Biochemist: The target is the PID domain of Caenorhabditis elegans Numb-related protein 1: RTGTCCFNVKYLGSVEVYESRGMQVCEGALKSLKASRRKPVKAVLYVSGDGLRVVDQGNSRGLLVDQTIEKVSFCAPDRQTDKGFAYICRDGASRRWMCHGFLATKETGERLSHAVGCAFSICLEKKKRRDEETAQVNVQSAQESTSSTPPKDI

The starting design is a 70-residue minibinder: SEERELKRVKRIFEKKLESADTELVAKIYYNQLHNKLFKARNKGNKRKANFYAKLMKRFDKKAKAFIAQQ

Predicted structure:
């Protein structure tokens, strides 16, 4: 029980989108990526609670994408074909929404979406454990310094 | 007893909506519901798909509210 799944894919690249969630947004992005002159890259998509990683299957074995689950806003299979899959993420540095597109080679886009759903569940469980640990620390700190409450956020 | 199943699912997700305290939690539940919606549409079950879509709108609103606070 590693919590990691891998899928042979053709990575289509990424394109800027202007909505954080939606099937239509993903479909538009996939159409744009398929119409581009950019050649799809044979790759392996690794899916785990730690993130999504796309590794080129070529000689370089380069890491094409290193995506934290926390920055993924939405993922969906393509309704047009059973092989298509896309996800939308927040590029924090540029504050842009980016959509990454994939074509599964053996599996279906629905299978990829399910695997990402499992990764979301693992991420959620990890957050719950961190929150429980933080709450215990904060209770201890609050008991020691209850007379000096810091200002609230804005 | 599809109606009873959906009533139970609604109650479960309404509790999850209430307890969602960050954008991350809200959007994870949104994506879980979307997977259910996609399966329902593939089976031609319009009632289930509409049910999930209504829940999804509530989680989307909450996720966006957390972003607006940051």
């Amino acid at each position: 029980r590693t919590g990691t799944c891998c899928f042979n894919v053709k990575y289509l690249g990424s394109v800027e989108v202007y909505e954080s969630r939606g099937m239509q947004v993903c479909e538009g992005a996939l159409k744009s990526l398929k119409a581009s002159r950019r050649k799809p890259v044979k790759a392996v998509l690794y899916v785990s609670g730690d993130g999504l990683r796309v590794v080129d299957q070529g000689n370089s074995r380069g890491l094409l994408v290193d995506q934290t689950i926390e920055k993924v806003s939405f993922c969906a299979p393509d309704r047009q074909t059973d092989k298509g899959f896309a996800y939308i993420c927040r590029d924090g540095a540029s504050r842009r929404w980016m959509c990454h597109g994939f074509l599964a080679t053996k599996e279906t886009g629905e299978r990829l979406s399910h695997a990402v759903g499992c990764a979301f569940s693992i991420c959620l469980e990890k957050k719950k454990r961190r929150d429980e640990e933080t709450a215990q620390v904060n209770v201890q700190s609050a008991q020691e310094s209850t007379s000096s409450t810091p200002p609230k956020d804005i | 007893s599809e109606e009873r199943e959906l009533k139970r699912v609604k109650r479960i997700f309404e509790k999850k909506l209430e307890s969602a305290d960050t954008e991350l939690v809200a959007k994870i539940y949104y994506n879980q519901l979307h997977n259910k919606l996609f399966k329902a549409r593939n089976k031609g079950n319009k009632r289930k798909a509409n049910f999930y879509a209504k829940l999804m709108k509530r989680f989307d609103k909450k996720a966006k509210a957390f972003i607006a606070q940051q």

Where do they meet?

Structural biologist: The binder's second helix lies along a target strand, Ser73 to Pro77, and a target helix bearing Glu110, Phe120, Leu124 and Lys127. Its third helix reaches the target loop around Arg21. All structures and binding outcomes here are computer predictions, not measurements. Each step is compared with the working design, the best so far.

Biochemist: Binder Thr22, in a loop, rests against target Lys127. Is Thr22 to Gln enhancing, neutral or detrimental for affinity?

Structural biologist: Strongly detrimental, as predicted. Gln22 hydrogen-bonds to that lysine, but binder Lys27 loses its hold on target Val72, so the helix may sit less well.

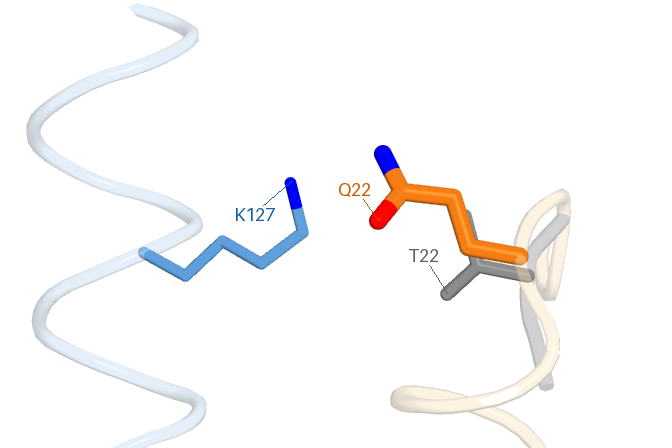
Thr22 to Gln beside target Lys127, with the old side chain gray, the new one orange and target residues blue. Dashes in these pictures mark polar contacts in a single prediction; the discussion ignores those that don't recur across predictions.

Biochemist: Binder Asn42, on the second helix, only grazes target Glu110. Does Asn42 to Ser weaken binding?

Structural biologist: It is predicted to be about equivalent. Serine makes no lasting target contact, and there was probably little to lose. We keep Asn42.

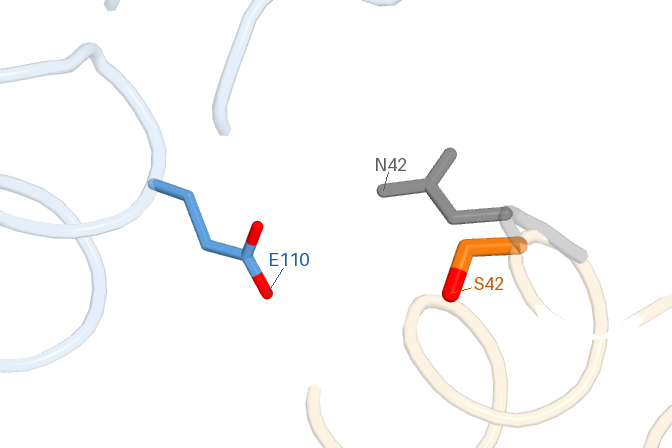
Asn42 to Ser, with target Glu110.

Biochemist: On that helix, Lys27 hydrogen-bonds to the backbone of target Glu70 and Val72, while binder His34 lies against target Met23, Phe74 and Ala76. Good or bad for binding: Lys27 to Trp with His34 to Ile?

Structural biologist: Very bad, in the prediction. The binder cannot be placed reliably, and this pair alone cannot tell us which mutation is responsible.

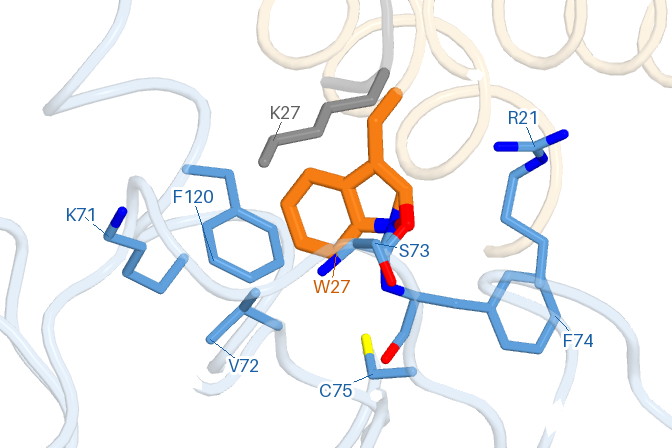
Lys27 to Trp, with target Arg21, Lys71 to Cys75 and Phe120.

Biochemist: Binder Phe38 nestles against target Met23, Pro77 and Glu110. Lys64, on the binder's third helix, brushes target Ser20 and Arg21. Does Phe38 to Trp with Lys64 to Leu improve affinity?

Structural biologist: No, predicted affinity is far poorer, with no dependable bound arrangement. Tryptophan may be too large there, but its effect is not isolated.

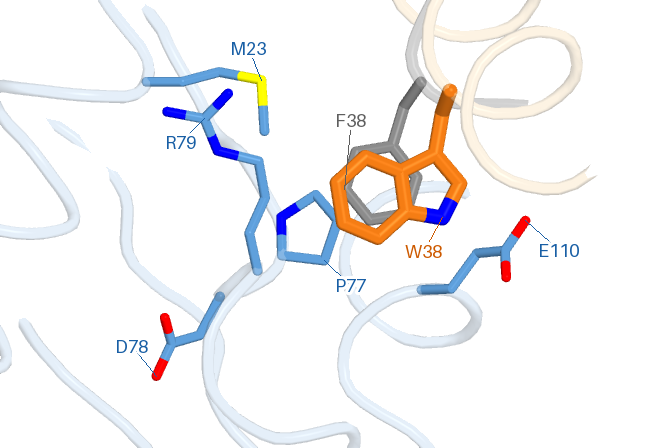
Phe38 to Trp, with target Met23, Pro77, Arg79 and Glu110.

Biochemist: Binder Tyr30, midway along the second helix, contacts target Arg21 and Phe74. Is Tyr30 to Leu likely to reinforce the interaction?

Structural biologist: No, it is predicted to undermine it severely. Leucine keeps only the arginine contact, and binder Asn31 also lets go of target Ser73 and Phe74. An aromatic ring probably helps seat the helix on the strand.

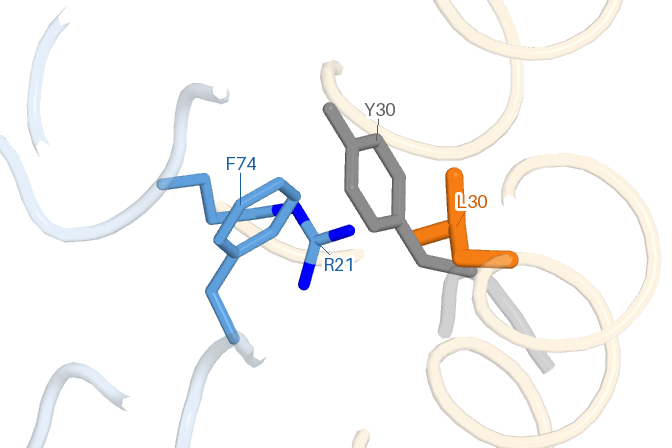
Tyr30 to Leu, with target Arg21 and Phe74.

Biochemist: Besides its backbone bonds, binder Lys27 leans on target Val72. Does Lys27 to Val favor or disfavor binding?

Structural biologist: Neither appreciably, in the prediction, so lysine stays. Valine meets target Ser73, and binder Ile28 reaches target Cys123. That packing may offset the lost hydrogen bonds.

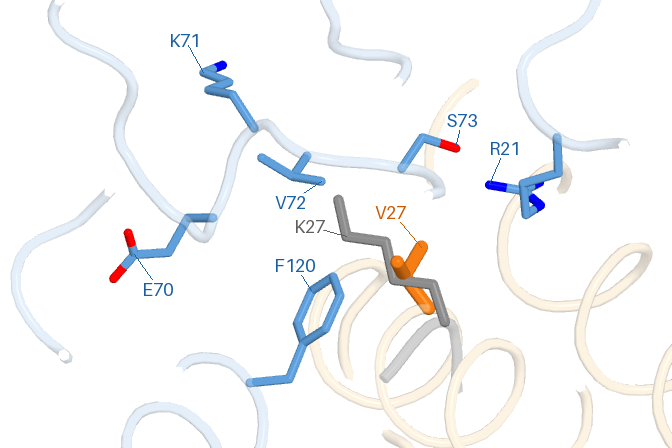
Lys27 to Val, with target Arg21, Glu70 to Ser73 and Phe120.

Biochemist: Binder Leu24, early in the second helix, touches target Glu70. How would you classify Leu24 to Lys?

Structural biologist: Highly detrimental to predicted binding. Despite the nearby acid, no convincing placement emerges, suggesting that this position needs a nonpolar side chain.

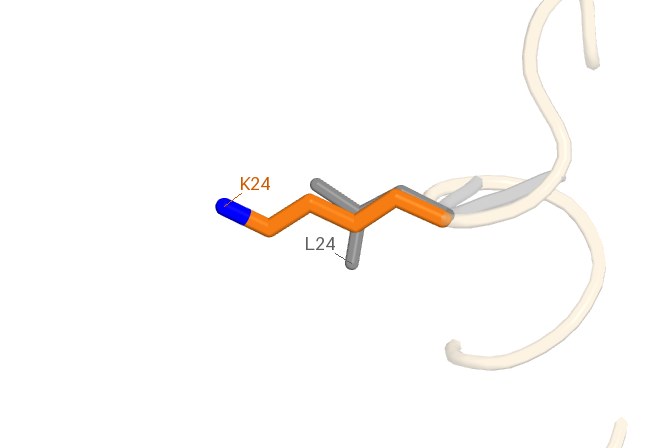
Leu24 to Lys, with the old binder laid onto the new pose and no target residue close enough to draw.

Biochemist: Would Leu24 to Asn, at that same contact with target Glu70, make a weaker binder?

Structural biologist: Yes, a far weaker one is predicted. Asparagine still touches the glutamate, while binder Lys27 stops packing against target Val72. Both polar replacements fare badly, which points to leucine's hydrophobicity.

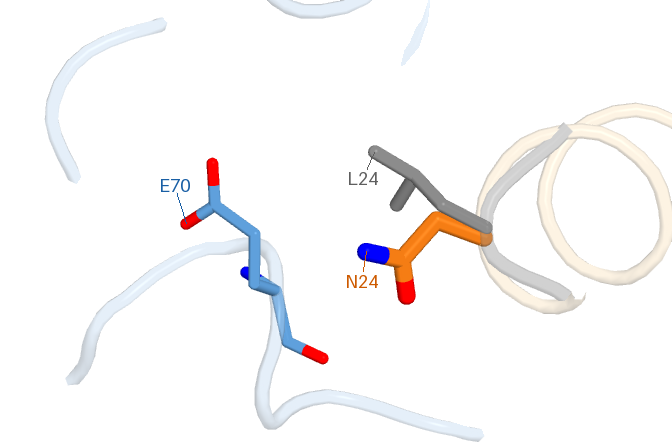
Leu24 to Asn beside target Glu70, with the old binder laid onto the new pose.

Biochemist: Binder Lys39 skims target Glu110, as binder Lys64 does target Ser20 and Arg21. Is Lys39 to Asn with Lys64 to Gln good or bad?

Structural biologist: Very bad for computed binding. Asn39 still skims the glutamate, and Gln64 gains a hydrogen bond to the serine. These contacts don't explain the drop.

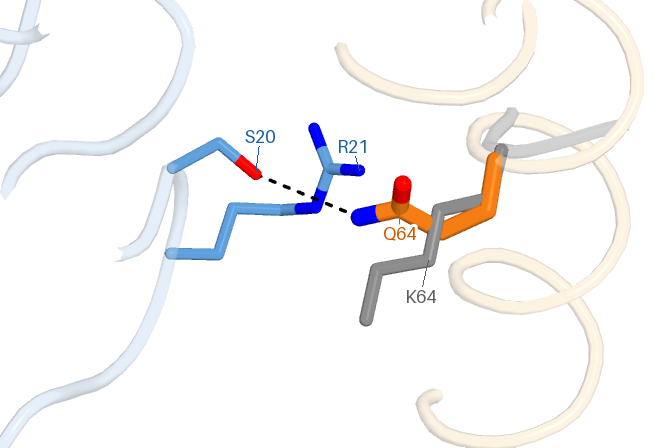
Lys64 to Gln, with target Ser20 and Arg21.

Biochemist: Return to binder Lys27, bonded to the target backbone at Glu70 and Val72. Does Lys27 to Tyr give better affinity?

Structural biologist: No, much poorer predicted affinity, and the binder's position becomes uncertain. Since valine is tolerated, the bulky ring is the likely trouble.

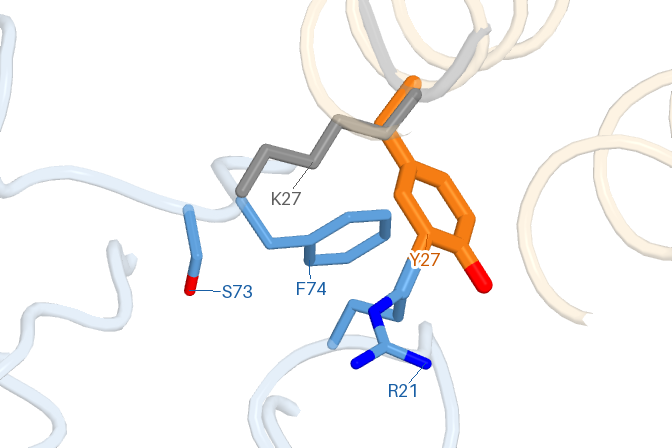
Lys27 to Tyr near target Arg21, Ser73 and Phe74, with the old binder laid onto the new pose.

Biochemist: Take that lysine again, plus binder Lys64 at the fringe of the target's Arg21 loop. Would Lys27 to Ser with Lys64 to Tyr reinforce the interaction?

Structural biologist: It is expected to stay much as it is, and neither mutation is kept. Ser27 hydrogen-bonds to target Arg21 and touches target Ser73, while Tyr64 finds no steady partner. A small residue again seems to fit at 27.

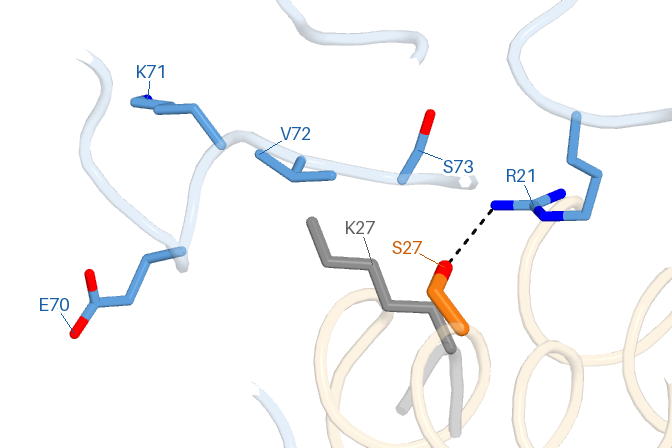
Lys27 to Ser, with target Arg21 and Glu70 to Ser73.

Biochemist: On the binder's second helix, Ile28 presses on target Phe120 and Leu124, while binder Leu37 has no regular target contact. Does Ile28 to Ala with Leu37 to Tyr favor binding?

Structural biologist: It favors predicted binding, and both enter the working design. Ala28 retains the phenylalanine contact, and Tyr37 stays off the interface. Binder Asn31 and Asn35 now reach target Gly117 and His114, respectively. Less bulk may let the helices settle closer, though neither mutation can be credited alone.

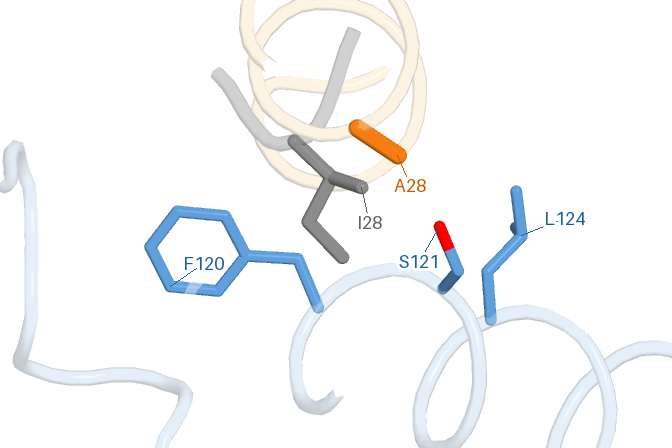
Ile28 to Ala, with target Phe120, Ser121 and Leu124.

Biochemist: In this working design, binder Thr22 has no stable target contact. Is Thr22 to Asp enhancing, neutral or detrimental?

Structural biologist: Enhancing for predicted affinity, so it is kept. Asp22 lies against target Lys127 and forms a salt bridge with it. Neutral glutamine fared badly in the earlier design, so the negative charge probably matters.

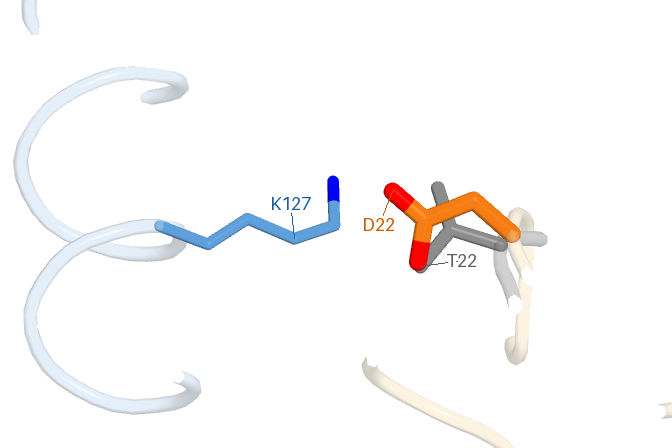
Thr22 to Asp, with target Lys127.

Biochemist: Binder Lys27 now bonds to the backbone of target Ile69 and Val72 and touches target Phe120. Does Lys27 to Trp alone weaken binding?

Structural biologist: Yes, predicted binding is far weaker, with no trustworthy placement. As with tyrosine, a large ring probably crowds the target strand. Lysine stays.

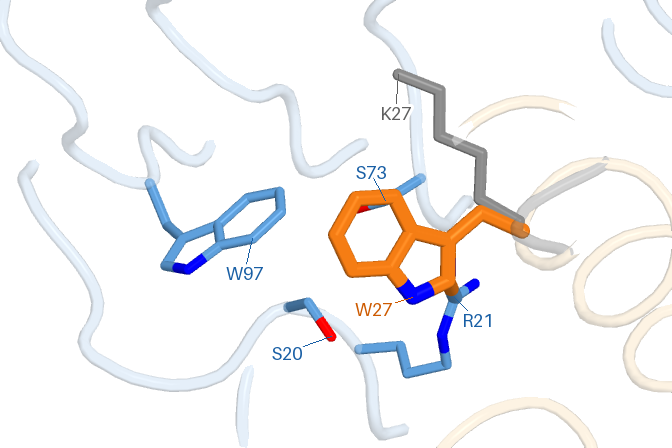
Lys27 to Trp near target Ser20, Arg21, Ser73 and Trp97, with the old binder laid onto the new pose.

Biochemist: Binder Val25, early in the second helix, sits against target Leu124 and Lys127. Good or bad: Val25 to Ala?

Structural biologist: Good for modelled binding, and carried forward. Alanine only brushes target Leu124, but binder Leu24 gains contact with target Phe120. Trimming valine may let its neighbor settle in, and alanine also suits a helix better.

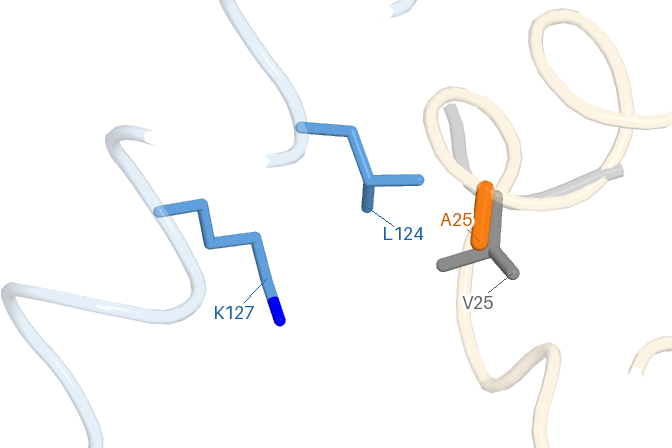
Val25 to Ala, with target Leu124 and Lys127.

Biochemist: Binder His34 now contacts target Met23 and Ala76. Does His34 to Met give better affinity than the working design has?

Structural biologist: Yes, slightly better predicted affinity, and it is kept. Methionine holds both contacts and adds target Pro77. Its flexible, nonpolar chain plausibly suits this hydrophobic patch.

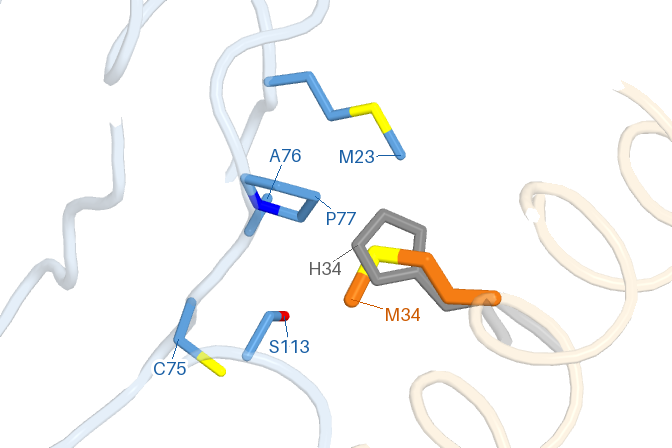
His34 to Met, with target Met23, Cys75 to Pro77 and Ser113.

Biochemist: Ile67, on the binder's third helix, rests on target Ser20, Arg21 and Trp97. Is Ile67 to His likely to reinforce the interaction?

Structural biologist: No, it is predicted to undermine it, so isoleucine stays. Histidine keeps those contacts and hydrogen-bonds to the serine, while binder Leu24 loses target Lys127. The new bond may not repay the cost of partly burying a polar ring.

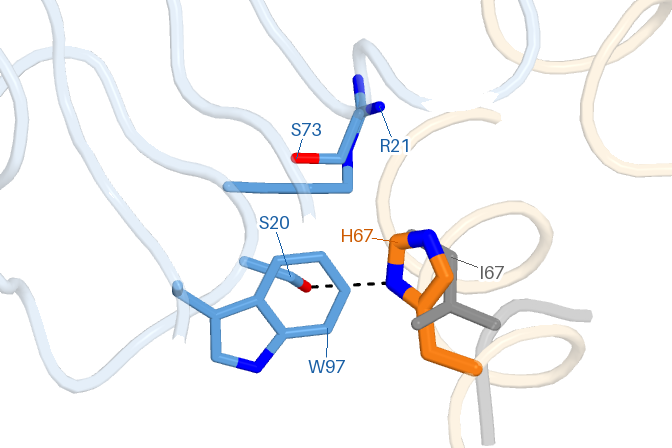
Ile67 to His, with target Ser20, Arg21, Ser73 and Trp97.

Biochemist: Binder Tyr30 lies against target Phe74, and binder Asn42 now hydrogen-bonds to target Glu110. Does Tyr30 to Trp with Asn42 to Lys favor or disfavor binding?

Structural biologist: Predicted binding is about the same, so neither is adopted. Trp30 touches target Phe74 and Met23, and binder Lys42 forms a salt bridge with the glutamate. Binder Met34 loses target Met23, however, so gains and losses may cancel.

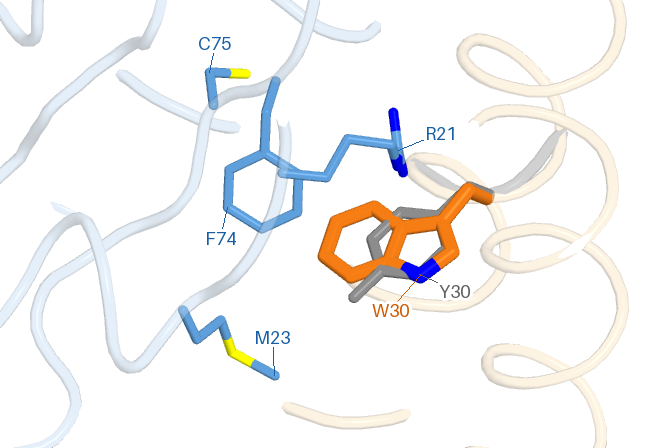
Tyr30 to Trp, with target Arg21, Met23, Phe74 and Cys75.

Biochemist: Which design is best overall?

Structural biologist: The one carrying Thr22 to Asp, Val25 to Ala, Ile28 to Ala, His34 to Met and Leu37 to Tyr. Its interface is confidently modelled, and its predicted binding is far better than the starting design's. Its sequence is: SEERELKRVKRIFEKKLESADDELAAKAYYNQLMNKYFKARNKGNKRKANFYAKLMKRFDKKAKAFIAQQ

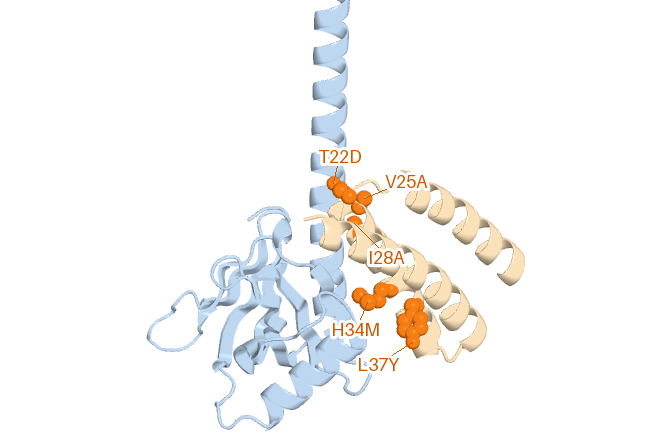
The final complex, with the target pale blue, the binder pale orange and side chains that differ from the start as orange spheres.

Biochemist: So what does this target want from a binder?

Structural biologist: Along the target helix, the predictions favor an acid at binder position 22 to pair with target Lys127, and a hydrophobic leucine at binder 24 against target Phe120, Cys123 and Leu124. They favor alanine at binder 25 and perhaps 28, which changed only alongside 37. Binder Tyr29 and Gln32 add hydrogen bonds to target Lys128 and Ser121, though neither was varied.

Along the strand, they favor an aromatic residue at binder 30 against target Phe74, and nonpolar side chains, binder Met34 and Phe38, over target Met23 and Pro77. On the binder's third helix, Asp60 pairs with target Arg21, and a hydrophobic residue is preferred at binder 67, beside target Trp97.

Binder position 27 accepts lysine, which reaches the target backbone, or something small. The predictions argue against large rings there, polar residues at 24, leucine at 30, glutamine at 22 and histidine at 67. Those last two show that an added hydrogen bond does not ensure better predicted binding.